Researcher: An isoleucine on a helix lies at the heart of this site on a type II toxin-antitoxin mRNA interferase, a bacterial toxin of the RelE/StbE family. The binder is a nanobody.

Target sequence: MFTLVVPDQFLKTANKFFNRHPDLISQLIKIIEILINDPLHPSLQLHSLKGKFKGLSAIRLAYKYRITIIMQIEKKEITLIDIGSHNNIYR

Starting nanobody: QVQLVESGGGLVQAGGSLRLSCAASGFTSRIFLMRWYRQAPGKEREWVAAIFPLFDSTYYADSVKGRFTISRDNAKNTVYLQMNSLKPEDTAVYYCNVLLSDSGGRLESYWGQGTQVTVSA

The predicted pose of the binder on its target:
Amino acid sequence: MFTLVVPDQFLKTANKFFNRHPDLISQLIKIIEILINDPLHPSLQLHSLKGKFKGLSAIRLAYKYRITIIMQIEKKEITLIDIGSHNNIYR
Amino acid sequence: QVQLVESGGGLVQAGGSLRLSCAASGFTSRIFLMRWYRQAPGKEREWVAAIFPLFDSTYYADSVKGRFTISRDNAKNTVYLQMNSLKPEDTAVYYCNVLLSDSGGRLESYWGQGTQVTVSA
């Protein structure tokens, strides 16, 4: 089981995003449960980011949207960092 | 120390209504998310409804949208599920869940024991 960490900065970003995309909040709820129980679940499409985002990973929120995270496996912690469009996440 | 107590389940005829309650206590942490789940015999537990206090917003699974309403009493740390137009397929054990957030944003999940809802034809 993993502990989720949701910093205030992520909450601010999420509030702004979900005001524009209220239909996606149900998907966020599902993702929270999956991350706690099995962060390697294939539906998340977890992958490591590269370049200036090295050390971060991304998971799928929706076709166009990703959530960036920091996964600390030894601590069994996942920190939610940002929500953004697929176009804004590079290798 | 953290306690979740569900109540309000029972037997009801199709088309009827029930109101479930979940009283949460024993913590000083912030409530991040309050949710209802249900589990029918032979099925996996499924999400039903959620309320995000910080976003002041509510969300529902498609199967209950328009029939169920989640709400809360800010003063009592109590969440409610008003269930209207009940169908036999709503028969399940209903579970309350809260995610509490500490000052660093770490979430911890707590579950109630569940309350049985049975909807007869």

Modeller: The structures are predicted, and every verdict on binding is computed from them rather than measured. Numbering runs sequentially along each chain, not by an antibody scheme. Each trial is compared with the working design, the best so far.

Researcher: The first trial puts glutamate in place of Phe55, a CDR2 residue resting against the target's Ala14 and Asn15. What happens?

Modeller: Predicted affinity is far lower. Glutamate keeps only Asn15, and the binder's Phe52 loses the target's Leu28. A charge is probably a poor substitute for a ring on this largely nonpolar surface.

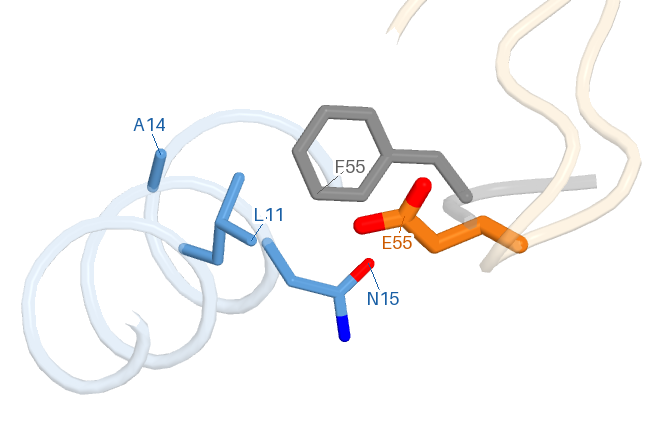
Glutamate (orange) in place of Phe55 (gray), with target residues Leu11, Ala14 and Asn15 in blue. In every panel, a dashed line is a polar contact in that particular model; the text counts only contacts that most of the models share.

Researcher: What about lysine in place of Gly105 in CDR3? The glycine makes a backbone-to-backbone hydrogen bond with Val6, on a target strand.

Modeller: That is predicted to weaken binding greatly. The bond disappears, and lysine only grazes the target's Leu4, Val5 and Val6. Glycine's small size or flexibility may be what lets the backbones pair.

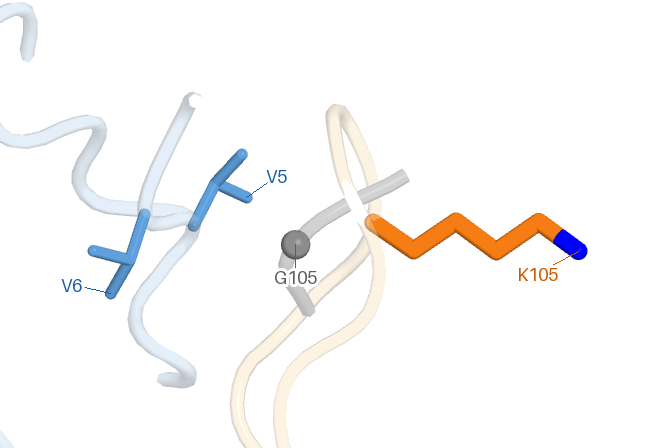
Lysine in place of Gly105, with the target's Val5 and Val6.

Researcher: And isoleucine in place of Arg35, a CDR1 residue just brushing the target's Ile29 and Glu33?

Modeller: Predicted affinity is about the same, so arginine stays. Isoleucine hardly reaches Ile29. The binder's Phe52 loses Ile29 and its Phe55 trades Ala14 for Leu11, apparently at little net cost.

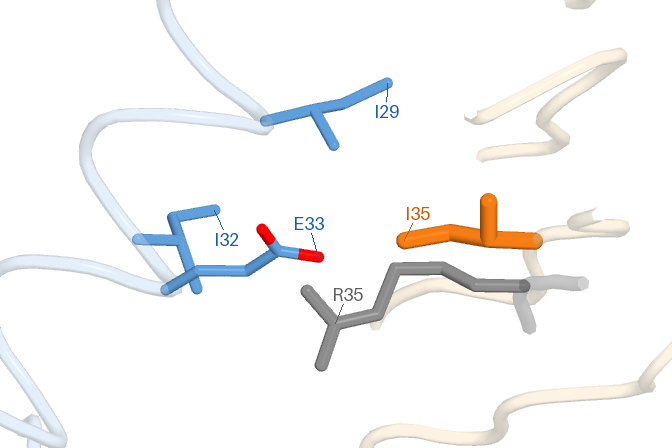
Isoleucine in place of Arg35, with the target's Ile29, Ile32 and Glu33.

Researcher: How does tyrosine in place of Phe55 fare, where the ring meets the target's Ala14 and Asn15?

Modeller: Predicted binding is essentially unchanged, and the edit is not kept. Tyrosine hydrogen-bonds to Asn15 and lies against Phe18 and Ile25, but leaves Ala14. The gains and loss may cancel.

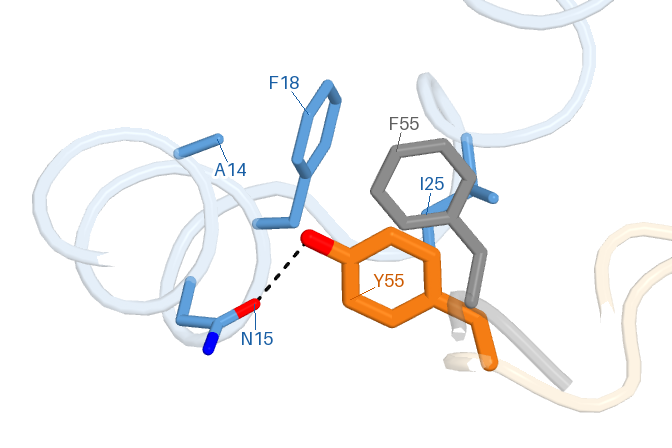
Tyrosine in place of Phe55, the old binder overlaid on the new pose, with the target's Ala14, Asn15, Phe18 and Ile25.

Researcher: Gly104 in CDR3 only skims the target's Val5. What does threonine in place of Gly104 do?

Modeller: It leaves predicted affinity level, so glycine remains. Threonine is only loosely near the target's Val5 and Pro7, suggesting a peripheral position.

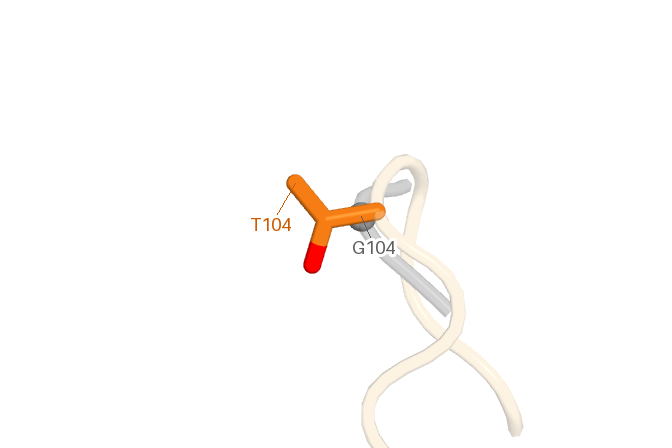
Threonine in place of Gly104, with no target residue close enough to draw.

Researcher: Next is valine in place of Phe32, whose ring in CDR1 contacts the target's Val6, Leu11 and Ile32.

Modeller: Predicted affinity is lower. Valine retains only Leu11, and is probably too short to span the nonpolar patch between strand and helices.

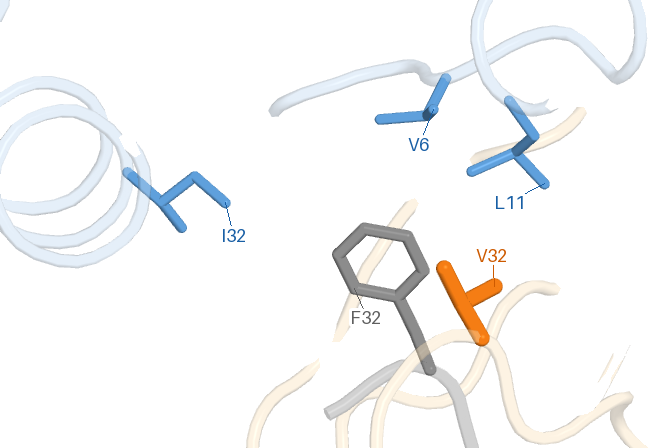
Valine in place of Phe32, with the target's Val6, Leu11 and Ile32.

Researcher: What of leucine in place of Tyr59, which sits in CDR2 against the target's Ile25 and Ile29?

Modeller: This edit is predicted to strengthen binding and enters the working design. Leucine keeps Ile29 and exchanges Ile25 for Ser26 and Lys30, while the binder's Arg35 settles against Glu33. A smaller side chain may seat better along this helix.

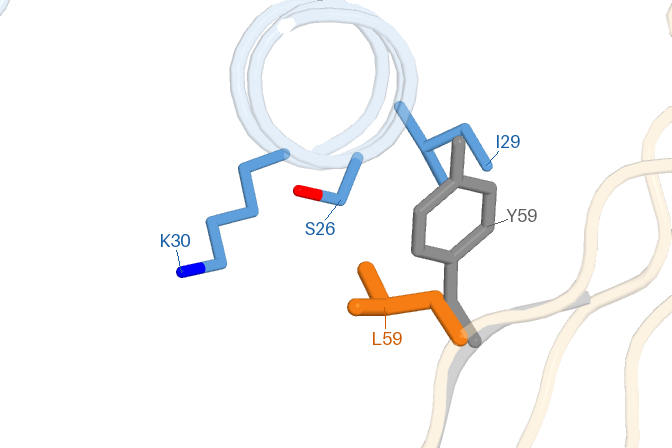
Leucine in place of Tyr59, the old binder overlaid on the new pose, with the target's Ser26, Ile29 and Lys30.

Researcher: Now tyrosine in place of Leu107. This CDR3 leucine pairs its backbone with the target's Leu4 and nestles against Leu4 and Val6.

Modeller: Predicted affinity hardly moves, and leucine stays. The nanobody adopts a different pose, however, with tyrosine on the target's Pro22, Ile25 and Ile29. The trial therefore does not show that tyrosine fits beside the strand.

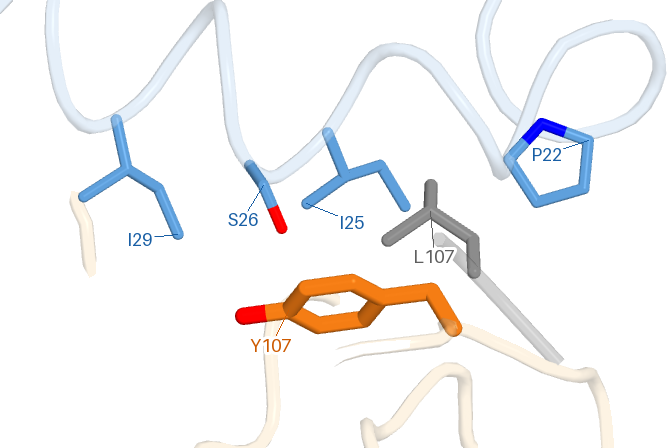
Tyrosine in place of Leu107, the old binder overlaid on the new pose, with the target's Pro22, Ile25, Ser26 and Ile29.

Researcher: In the working design, Phe55 now covers the target's Ala14, Asn15, Phe18 and Ile25. What follows from alanine in place of Phe55?

Modeller: Much lower predicted affinity. Alanine makes no consistent contact, and the binder's Phe52 loses Leu28. A methyl group presumably leaves this broad patch uncovered.

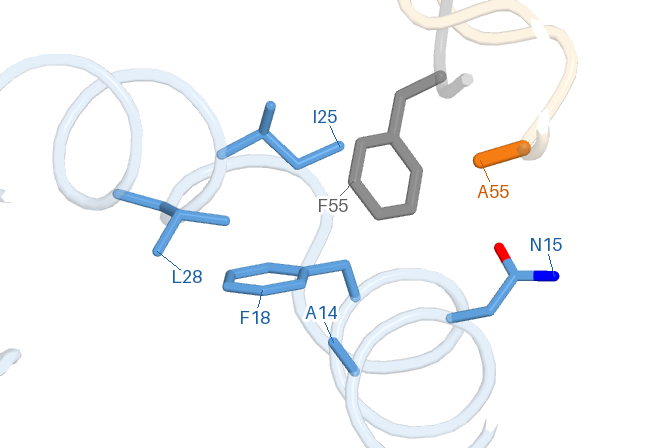
Alanine in place of Phe55, with the target's Ala14, Asn15, Phe18, Ile25 and Leu28.

Researcher: And phenylalanine in place of Gly104, which now lightly touches the target's Val5 and Pro7?

Modeller: No real change in binding is predicted, so the edit is dropped. Even this ring only skims the same residues, and the binder's Arg35 slips off Glu33. There seems to be little here for a side chain to grip.

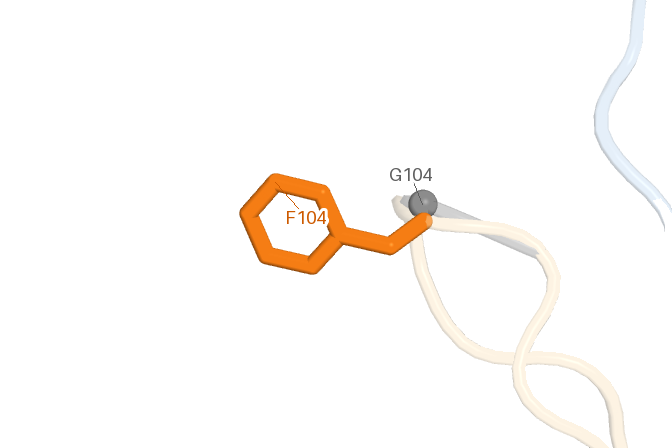
Phenylalanine in place of Gly104, with no target residue near enough to show.

Researcher: What about tryptophan in place of Phe55, over the target's Ala14, Asn15, Phe18 and Ile25?

Modeller: Predicted affinity is higher, and tryptophan is carried forward. It covers Ala14, Phe18 and Ile25, reaches Leu28 and hydrogen-bonds to Asn15. Elsewhere in the binder, Phe52 gains Ile25, Ser57 bonds to the backbone of Ser26, and Leu99 loses Ile36. The larger ring system probably fills the patch better while offering a hydrogen-bond donor.

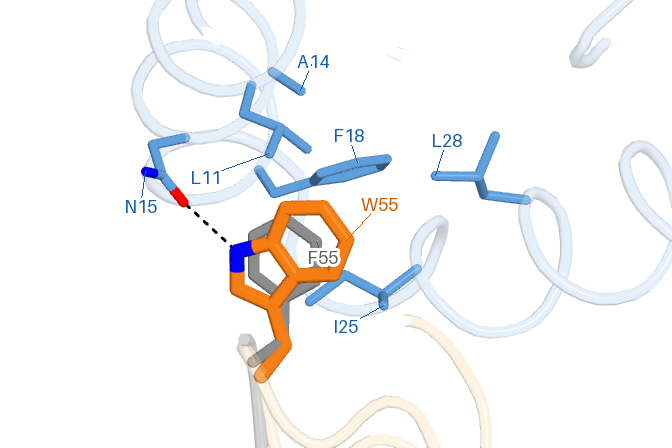
Tryptophan in place of Phe55, with the target's Leu11, Ala14, Asn15, Phe18, Ile25 and Leu28.

Researcher: The next trial has leucine in place of Phe52, a CDR2 ring touching the target's Ile25, Leu28, Ile29 and Ile32.

Modeller: It is predicted to strengthen binding, so it joins the working design. Leucine keeps just Leu28 and Ile29, and the binder's Leu33 loses Ile29, but framework Trp47 now meets the target's Glu33 and hydrogen-bonds to it. Less bulk may let the framework approach the helix.

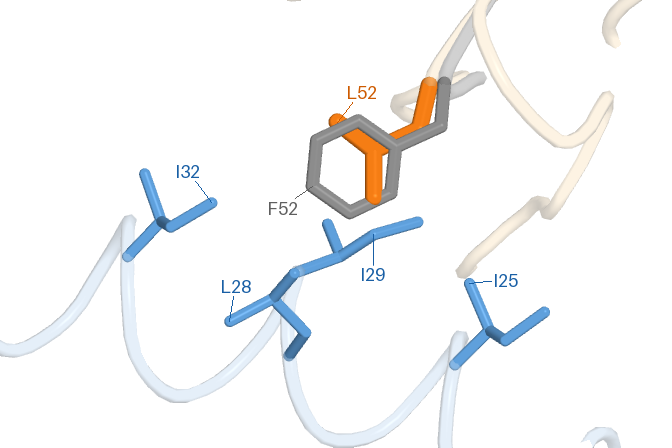
Leucine in place of Phe52, with the target's Ile25, Leu28, Ile29 and Ile32.

Researcher: How about aspartate in place of Thr58, in CDR2 and scarcely reaching the target's Ser26 and Ile29?

Modeller: Predicted affinity holds steady, and threonine is retained. Aspartate makes the same faint contacts, so its charge probably stays in solvent.

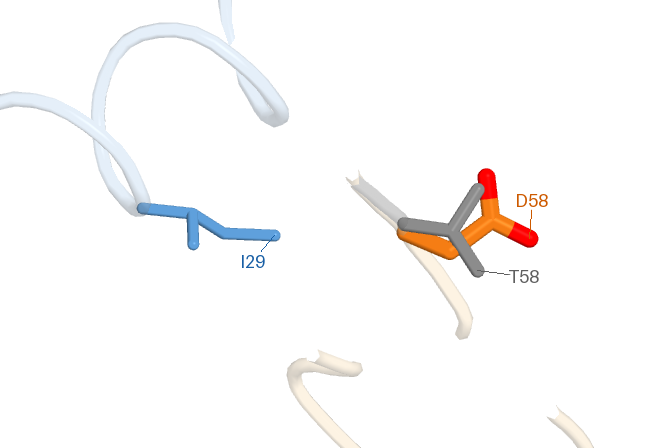
Aspartate in place of Thr58, with the target's Ile29.

Researcher: And histidine in place of Ala50, another CDR2 residue, in light contact with the target's Ile29 and Glu33?

Modeller: The edit is predicted to weaken binding sharply. Histidine presses on both, but the binder's Trp47 loses its hold on Glu33, hydrogen bond included, and Leu52 loses Leu28. The added bulk likely crowds out its neighbours.

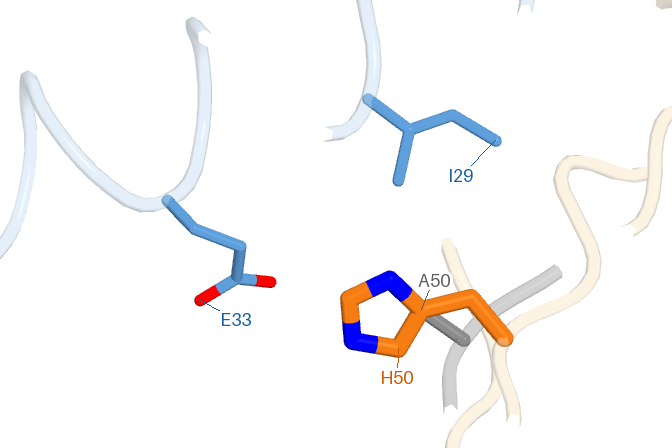
Histidine in place of Ala50, with the target's Ile29 and Glu33.

Researcher: What happens with tyrosine in place of Leu52, which lies on the target's Leu28 and Ile29?

Modeller: Predicted affinity comes out lower. Tyrosine contacts Ile29, Ile32 and Glu33, hydrogen-bonding to the glutamate, from which the binder's Trp47 detaches. The binder's Leu54 and Trp55 gain Leu11, though Trp55 leaves Ala14. As with phenylalanine, a ring here seems to keep Trp47 from Glu33.

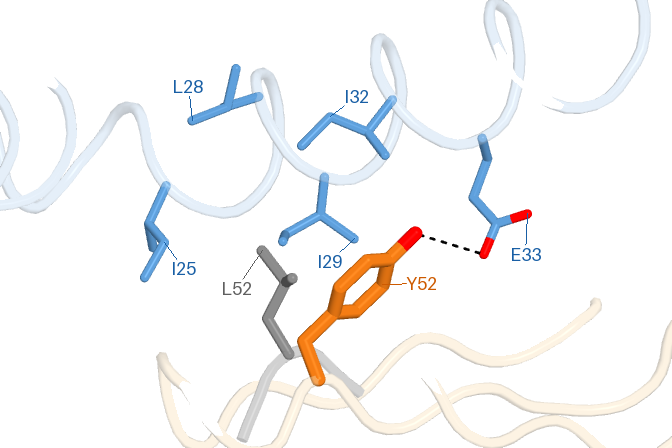
Tyrosine in place of Leu52, with the target's Ile25, Leu28, Ile29, Ile32 and Glu33.

Researcher: Consider glutamine in place of Leu59, currently against the target's Ile29 and Lys30.

Modeller: Predicted binding is comparable, so leucine stays. Glutamine preserves both contacts and adds a hydrogen bond to the target's Ser26 backbone. Size may matter more than polarity here.

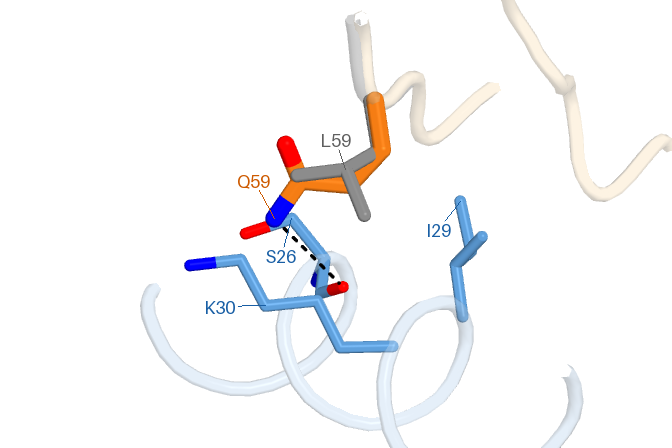
Glutamine in place of Leu59, with the target's Ser26, Ile29 and Lys30.

Researcher: And methionine in place of Trp55? The tryptophan spans the target's Ala14, Asn15, Phe18, Ile25 and Leu28, with a hydrogen bond to Asn15.

Modeller: Predicted affinity is far lower. Methionine keeps the nonpolar partners but loses Asn15. In the binder, Leu54 gains Leu11, while Trp47 loses Glu33 and Leu52 loses Leu28. A flexible chain probably cannot brace the interface as a broad, rigid ring does.

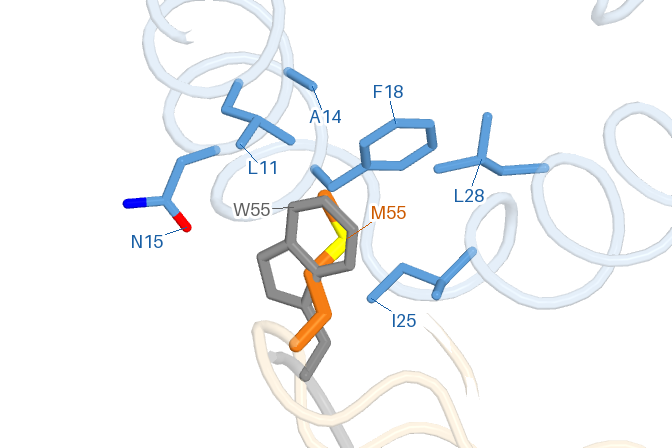
Methionine in place of Trp55, with the target's Leu11, Ala14, Asn15, Phe18, Ile25 and Leu28.

Researcher: Which design comes out best overall?

Modeller: The one with leucine in place of Tyr59, tryptophan in place of Phe55 and leucine in place of Phe52. Its predicted affinity is far higher than the starting nanobody's, and its interface is modelled with confidence.

Final sequence: QVQLVESGGGLVQAGGSLRLSCAASGFTSRIFLMRWYRQAPGKEREWVAAILPLWDSTLYADSVKGRFTISRDNAKNTVYLQMNSLKPEDTAVYYCNVLLSDSGGRLESYWGQGTQVTVSA

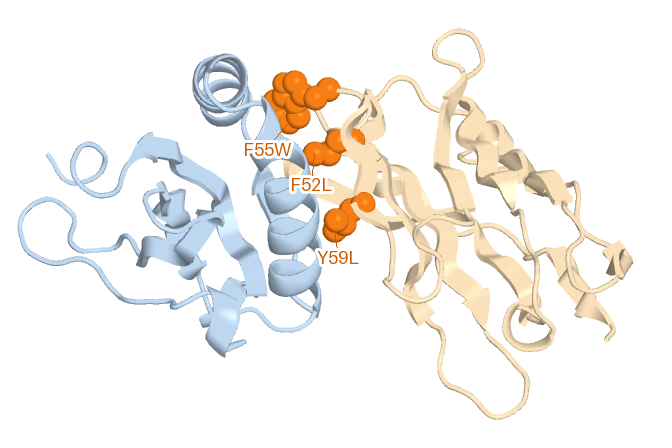
The whole final complex, with the target pale blue, the binder pale orange and side chains that differ from the start as orange spheres.

Researcher: So what does this target want from a binder?

Modeller: The predictions favor a large aromatic at binder position 55, with tryptophan the best of those tried, covering the nonpolar helical patch and bonding to the target's Asn15. Around the target's Ile29 they favor more modest side chains: leucine at 52, leucine or glutamine at 59, and alanine at 50. That arrangement appears to leave room for the binder's Trp47 to reach Glu33, which also forms a salt bridge with the binder's Arg35.

Toward the target's strand, they favor keeping the binder's Phe32 for its reach and Gly105 for backbone pairing. The binder's Leu107 also pairs with that strand, and its Arg106 forms a salt bridge with Glu77, though no trial tests that arginine.

The predictions argue against small, charged or flexible replacements at 55, bulk at 50, rings at 52, a short side chain at 32 and lysine at 105. Edits at the peripheral positions 58 and 104 make little difference. An added contact is best judged together with what its neighbours lose.